Student: How does a binder grip a site where greasy side chains lie among charged ones, mostly on loops? The target is a Streptomyces ricin B lectin domain-containing protein, and the binder is an 80-residue helical minibinder.

Target: MAAEFLTHGTYAIKNAAYQDRVIDVRDARPEANTPIIGYSYHKGENQQWEVELFPGNLYQLKSKLTAGGTQIFFAQSIIRIYPPMIATQPYGQQWSIEPVGDNLFRIHFPYMDGVATLPDEKEKTQLIIEPWEGRENQKWRFENV

Starting binder: LAEEFDKLFDDVWDFTTKLFELIPEPAEADFNVLSEKFQEVRKLFDEGTEEALKRFKEIRDEMKSHIEKVLKAEGYSLDN

Backbone model:
């Protein structure tokens, strides 16, 4: 089976370990630096992501949530403490989205050894960036919506 | 119980966001204090017990007080 890269599209992004959790913009707040969390899917625009491929196999993930035309993206939080946290930003941060088997992907921060990780199944748990260890909570299923 | 954790997390997140918006590179001592407290509140959020809630409230108040002092020293305020 040939490895497939992720195509342009709009997706709900489900955690492989915590399969009832999708990547969600907390409380649908349209501001920059809003926490990005794991939450139960309810077809909200804040749970749907436009994924666009750029040269070098880099991607931007734009939230379907908008406020007055302002675009917000899956990015690193301005709160620069450890571990790094994932939050919305008004600029398109680029990520390497790489197949890791079983139709799952990792969302890899290309400048360091770090991937998007959902550390717990509890609703509203903040996504963080941790080193890749192949754990199921670091793997994501992109389901076309 | 879950709603109380949510509100406390929002407070901590919003206070800290305001700090980094106004002072993107806080002094190392301040960074370390806030980083430790933030890591603790994340653990308490995951624990989700009534005891964790009491401790979370204490840390939220400590973080708010600390951030207010840091901001005030630079002529800022959490309210503005």
């Amino acid at each position: 089976m040939a490895a497939e890269f992720l195509t342009h599209g709009t997706y709900a992004i489900k955690n492989a370990a915590y399969q009832d959790r999708v990547i969600d913009v907390r409380d649908a707040r349209p501001e920059a630096n809003t926490p990005i969390i794991g939450y139960s899917y309810h077809k909200g625009e804040n749970q749907q992501w436009e994924v666009e491929l750029f040269p070098g196999n880099l991607y931007q993930l734009k939230s379907k949530l908008t406020a007055g035309g302002t675009q917000i993206f899956f990015a690193q939080s301005i709160i620069r403490i450890y571990p790094p946290m994932i939050a919305t930003q008004p600029y398109g941060q680029q990520w390497s989205i790489e197949p890791v088997g079983d139709n799952l992907f990792r969302i890899h921060f290309p400048y360091m050894d770090g991937v998007a990780t959902l550390p717990d199944e509890k609703e509203k748990t903040q996504l963080i960036i941790e080193p890749w260890e192949g754990r199921e909570n670091q793997k994501w299923r992109f389901e076309n919506v | 119980l879950a709603e109380e954790f949510d509100k406390l997390f929002d407070d901590v997140w919003d206070f800290t966001t305001k700090l980094f918006e106004l002072i993107p590179e806080p002094a190392e001592a301040d960074f370390n204090v806030l980083s430790e407290k933030f890591q603790e509140v994340r653990k308490l959020f995951d624990e989700g017990t009534e005891e964790a809630l009491k401790r979370f409230k204490e840390i939220r108040d400590e973080m708010k007080s600390h951030i207010e002092k840091v901001l005030k020293a630079e002529g800022y305020s959490l309210d503005n």

Tutor: It has to cover the nonpolar surface while giving nearby polar groups suitable partners. All the structures and binding outcomes here are computed, not measured.

Student: Is there any binding benefit from W13I, in the binder's first helix?

Tutor: None. It's a large predicted liability. Tryptophan hydrogen-bonds to the target's N33 backbone and lies against N33, P35, I79, M85, A87 and Q126. Isoleucine, smaller and lacking a donor, reaches only P35.

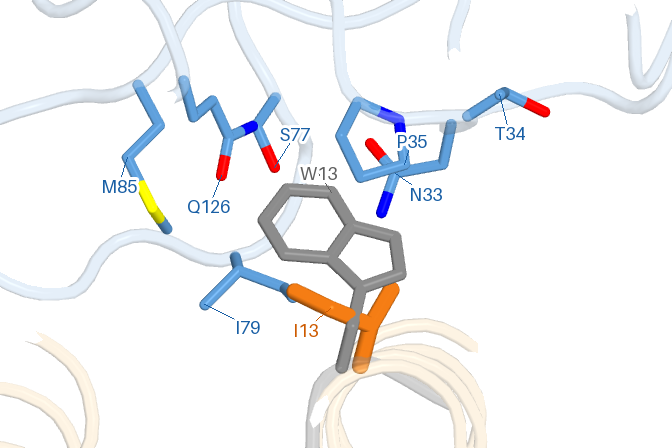
W13I near target N33, P35 and I79, with the old side chain gray, the new one orange and target residues blue. Here and below, any dashes link polar atoms that lie close in one sampled model; a bond that most other predictions lack is treated as absent in the text.

Student: What happens when the binder carries W13M?

Tutor: Binding probably deteriorates. Methionine retains target P35 and I79, but its flexible chain replaces neither the ring's breadth nor its hydrogen bond.

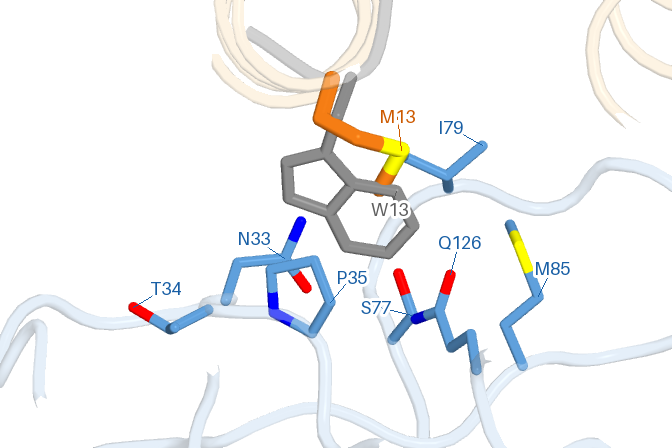
W13M beside target P35, I79 and M85.

Student: Would you expect F9D with F20I to help?

Tutor: No, they should greatly hinder engagement. In the first helix, F9 rests on target R26, and F20 on I78, I79 and R80. The mutant cannot be placed reliably, so I can't say which lost ring matters more.

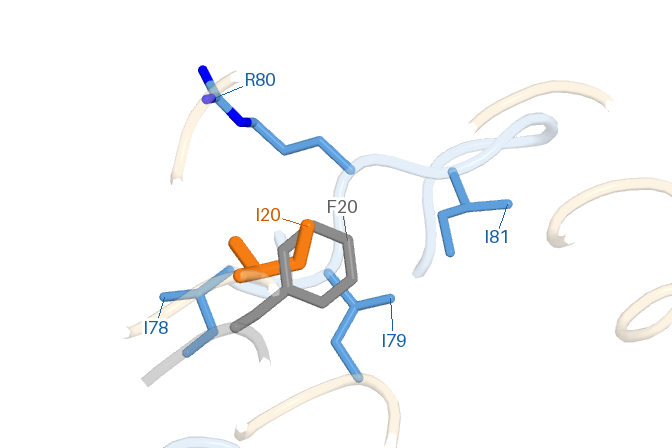
F20I beside target I78, I79 and R80.

Student: Is F20T with F38L likely to strengthen binding?

Tutor: No, the pair probably weakens it. Threonine keeps only target I78, while leucine, in the second helix, keeps I81 but loses M85. Both smaller side chains seem to cover less of the nonpolar patch.

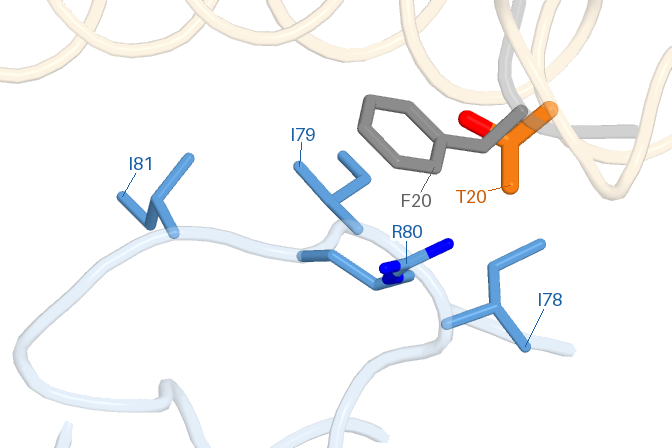
F20T beside target I78 through I81.

Student: Tell me if D6Y with T17L compromises binding.

Tutor: Yes, predicted binding is severely compromised. In the first helix, D6 forms a salt bridge with target K124 and a backbone hydrogen bond with R26, while T17 hydrogen-bonds to target N33. The mutant lacks that charge and threonine's hydroxyl, and has no trustworthy bound model.

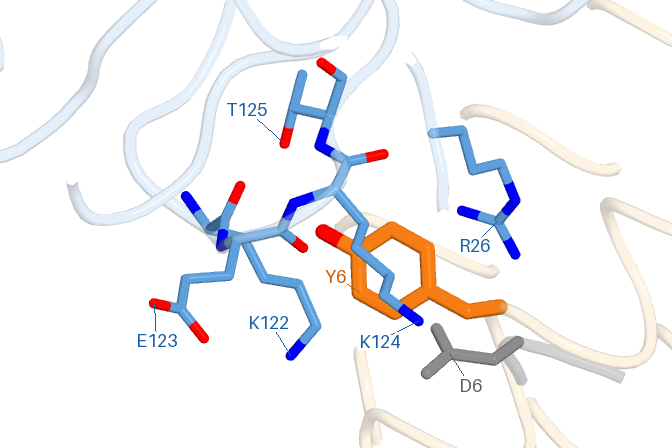
D6Y laid onto the earlier pose, near target R26 and K124.

Student: Relative to the best design so far, would W13N be expected to raise or lower binding?

Tutor: Lower it, most likely. Asparagine touches only target P35. So does isoleucine, which fares worse, so these contacts don't explain the gap. Perhaps branching near the backbone is an extra handicap.

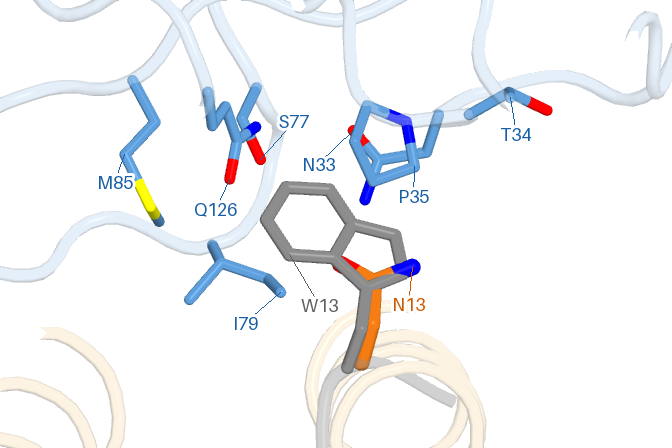
W13N near target N33, P35 and I79.

Student: Any benefit from T17H?

Tutor: None. It's predicted to be a serious liability, with no dependable placement on the target. The imidazole may be too bulky for the spot where threonine meets target N33.

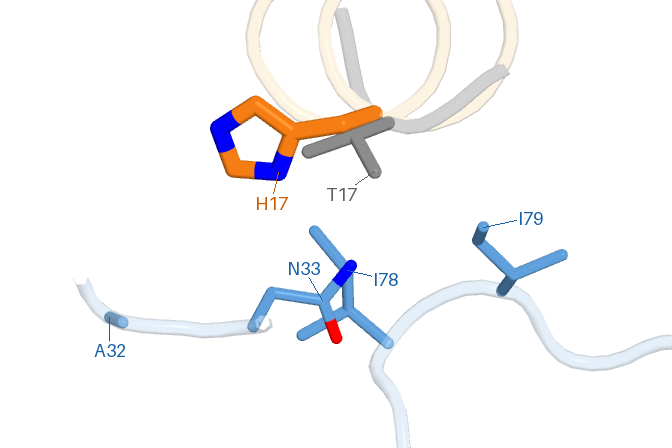
T17H laid onto the earlier pose, near target N33 and I79.

Student: What happens with D6Y alone?

Tutor: Binding probably deteriorates sharply, so this substitution is damaging even without T17L. No convincing complex emerges, plausibly because a neutral ring cannot replace the carboxylate paired with target K124.

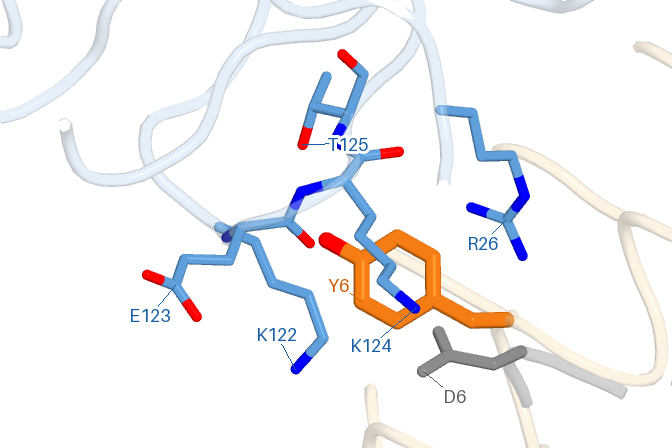
D6Y overlaid on the earlier pose, beside target R26, E123 and K124.

Student: Would you expect S35M with Q39I to help?

Tutor: No, they should hinder engagement badly. In the second helix, S35 touches target I81 and Q39 hydrogen-bonds to the Y82 backbone. The mutant sits differently, with methionine on target I78 and isoleucine on I81. That hydrogen bond goes, as does binder F31's contact with I81, suggesting that added grease cannot replace a polar anchor.

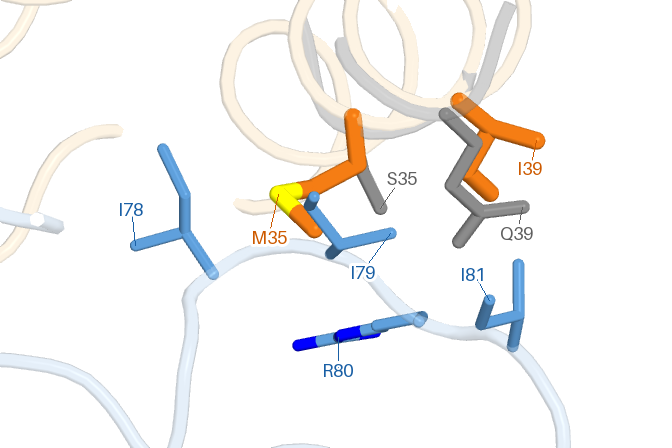
S35M and Q39I near target I78 and I81, with the old binder laid onto the new pose.

Student: Is D10P with T16E likely to strengthen binding?

Tutor: No, it probably weakens it greatly. Binder D10 pairs with target R26, and T16 leans on I79. Proline could disrupt the first helix, and glutamate would put charge against a hydrocarbon. Without a reliable structure, both remain guesses.

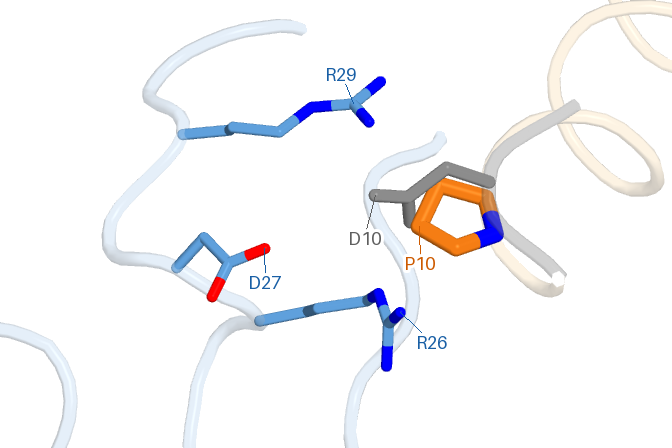
D10P laid onto the earlier pose, near target R26, D27 and R29.

Student: Tell me if D6T compromises binding.

Tutor: Yes, heavily, in the prediction, and its placement is uncertain. Small threonine fails like large tyrosine, which points to the missing charge opposite target K124 rather than to size.

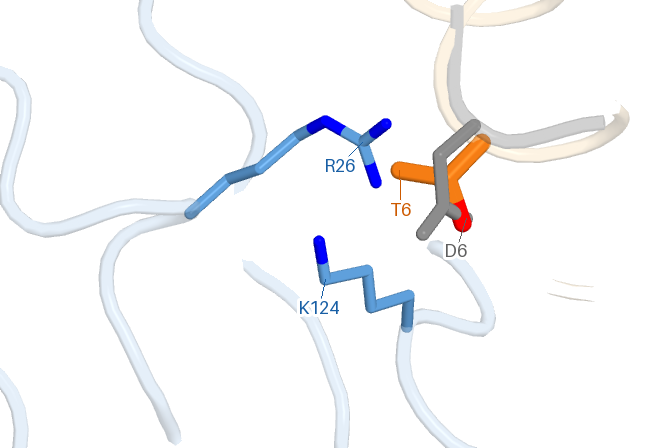
D6T laid onto the earlier pose, near target R26 and K124.

Student: Is W13V with Q39Y predicted to raise or lower binding?

Tutor: Lower it, most likely by a lot. Both original side chains hydrogen-bond to the target's backbone, at N33 and Y82 respectively. No credible complex is found. Valine's part isn't isolated, though the result fits the other tryptophan replacements.

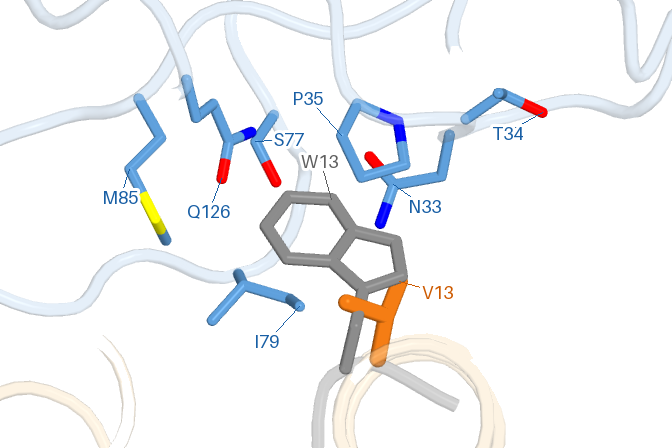
W13V near target N33, P35 and M85.

Student: Any benefit from F9Y?

Tutor: Yes, a predicted benefit. The ring trades target R26 for P35, and tyrosine hydrogen-bonds to Q126, apparently a good partner for the added hydroxyl. Elsewhere, binder S35 gains a hydrogen bond to the target's Y82 backbone, and binder Q39 meets P83. F9Y is carried forward.

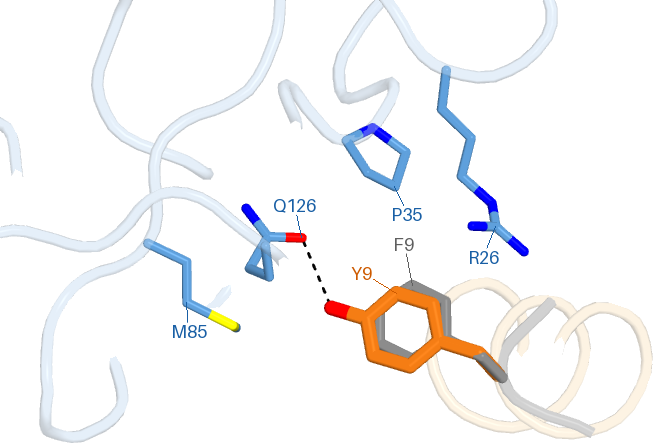
F9Y among target R26, P35 and Q126.

Student: What happens when that design also carries T17N?

Tutor: Binding probably deteriorates. Asparagine touches target N33 and I79 but loses threonine's hydrogen bond. Binder D14's salt bridge to target R29 and W13's contact with target S77 also go. Gains elsewhere, including a hydrogen bond from binder D46 to target T125, apparently don't compensate.

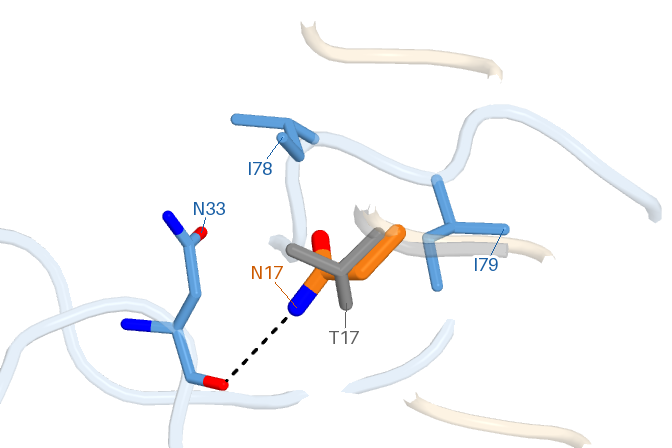
T17N beside target N33, I78 and I79.

Student: Would you expect F31R, in the second helix, to help?

Tutor: Yes, it should help, and it is kept. Phenylalanine lies against target R80 and I81, whereas arginine only grazes them, so local contacts don't explain the gain. A new backbone hydrogen bond between binder F45 and target K122 may contribute.

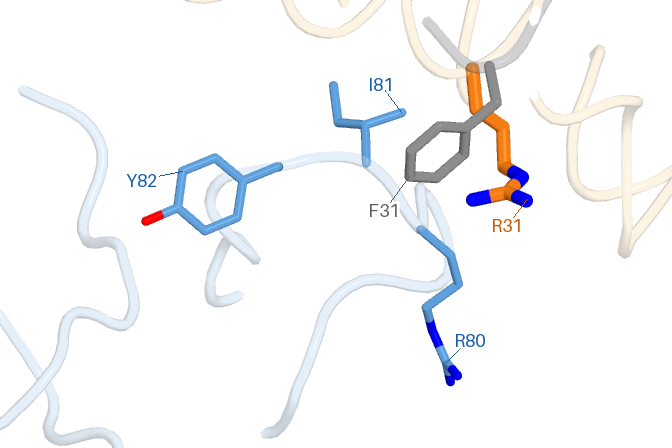
F31R near target R80, I81 and Y82.

Student: Is R42E, further along that helix, likely to strengthen binding?

Tutor: No, it's probably neutral, so R42 stays. Arginine rests on target P83, while glutamate just brushes Q126. Binder D6 and Y9 gain contacts with target R26, but the hydrogen bonds from Y9 and F45 disappear. These changes may cancel.

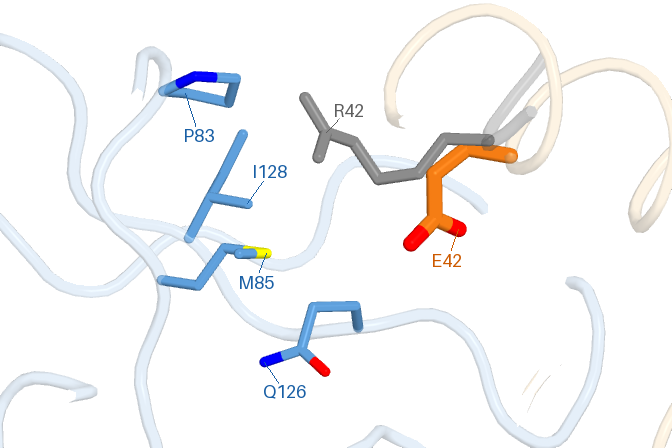
R42E near target P83, M85 and Q126.

Student: Tell me if S35T compromises binding.

Tutor: No, predicted binding is intact, though no better, so S35 stays. Both residues carry a hydroxyl and hydrogen-bond to the target's Y82 backbone, and the extra methyl seems tolerated.

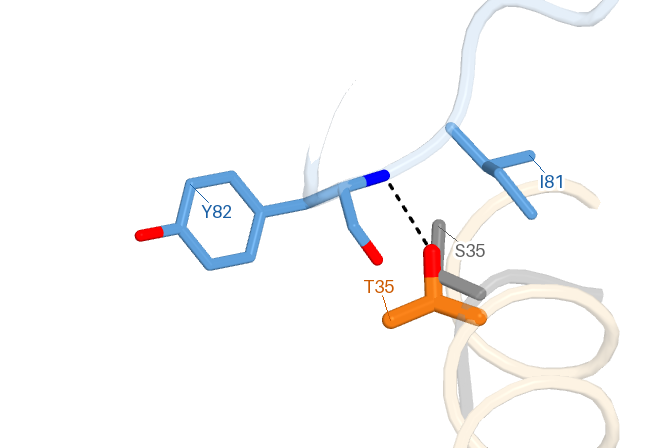
S35T beside target I81 and Y82.

Student: Relative to the best design so far, would F38W with D46R be expected to raise or lower binding?

Tutor: Raise it, most likely, and both are kept. Tryptophan offers a larger ring to the same target residues, I81 and M85. Arginine, also in the second helix, still touches target D120 but removes a pairing of negative charges, although no salt bridge appears. Either substitution, or both, could be responsible.

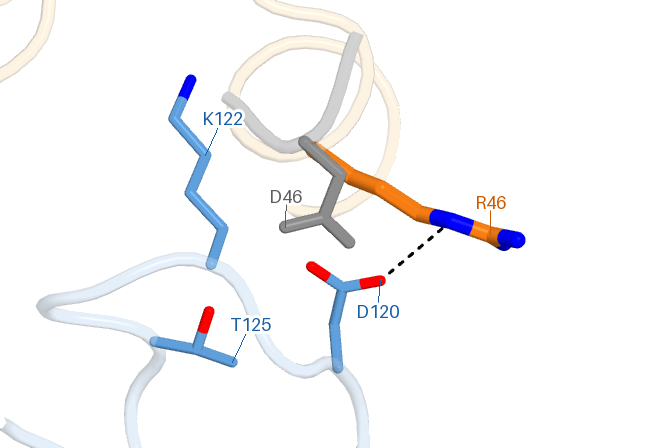
D46R near target D120, K122 and T125.

Student: Which design comes out best overall?

Tutor: The one carrying F9Y, F31R, F38W and D46R. It is predicted to bind far better than the start, with a confidently modelled interface.

Final binder: LAEEFDKLYDDVWDFTTKLFELIPEPAEADRNVLSEKWQEVRKLFREGTEEALKRFKEIRDEMKSHIEKVLKAEGYSLDN

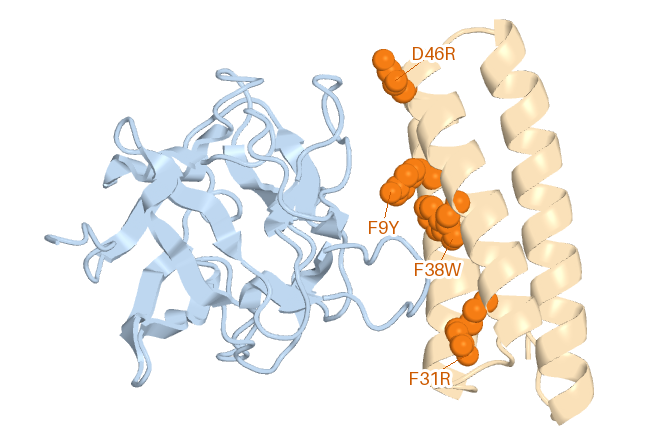
The final complex, with the target pale blue, the binder pale orange and side chains that differ from the start as orange spheres.

Student: So what does this target want from a binder?

Tutor: The predictions favor an aromatic center. Binder W13 spans the surface around target P35, I79 and M85 while hydrogen-bonding to N33, and binder F20 and W38 cover I78 through I81 and M85, though their support comes from paired substitutions.

Around that center they favor well-placed polar groups on the binder: aspartate at 6 for target K124, tyrosine at 9 for Q126, threonine at 17 for N33, and serine or threonine at 35 for the Y82 backbone. Arginine is preferred to phenylalanine at binder position 31, for unclear reasons. More tentatively, they favor binder D10 facing target R26 and R29, and arginine over aspartate at 46, beside target D120.

They argue against shrinking the central aromatics, removing the charge at 6 or enlarging residue 17. Proline at 10 with glutamate at 16 also fares badly, as does making both 35 and 39 nonpolar.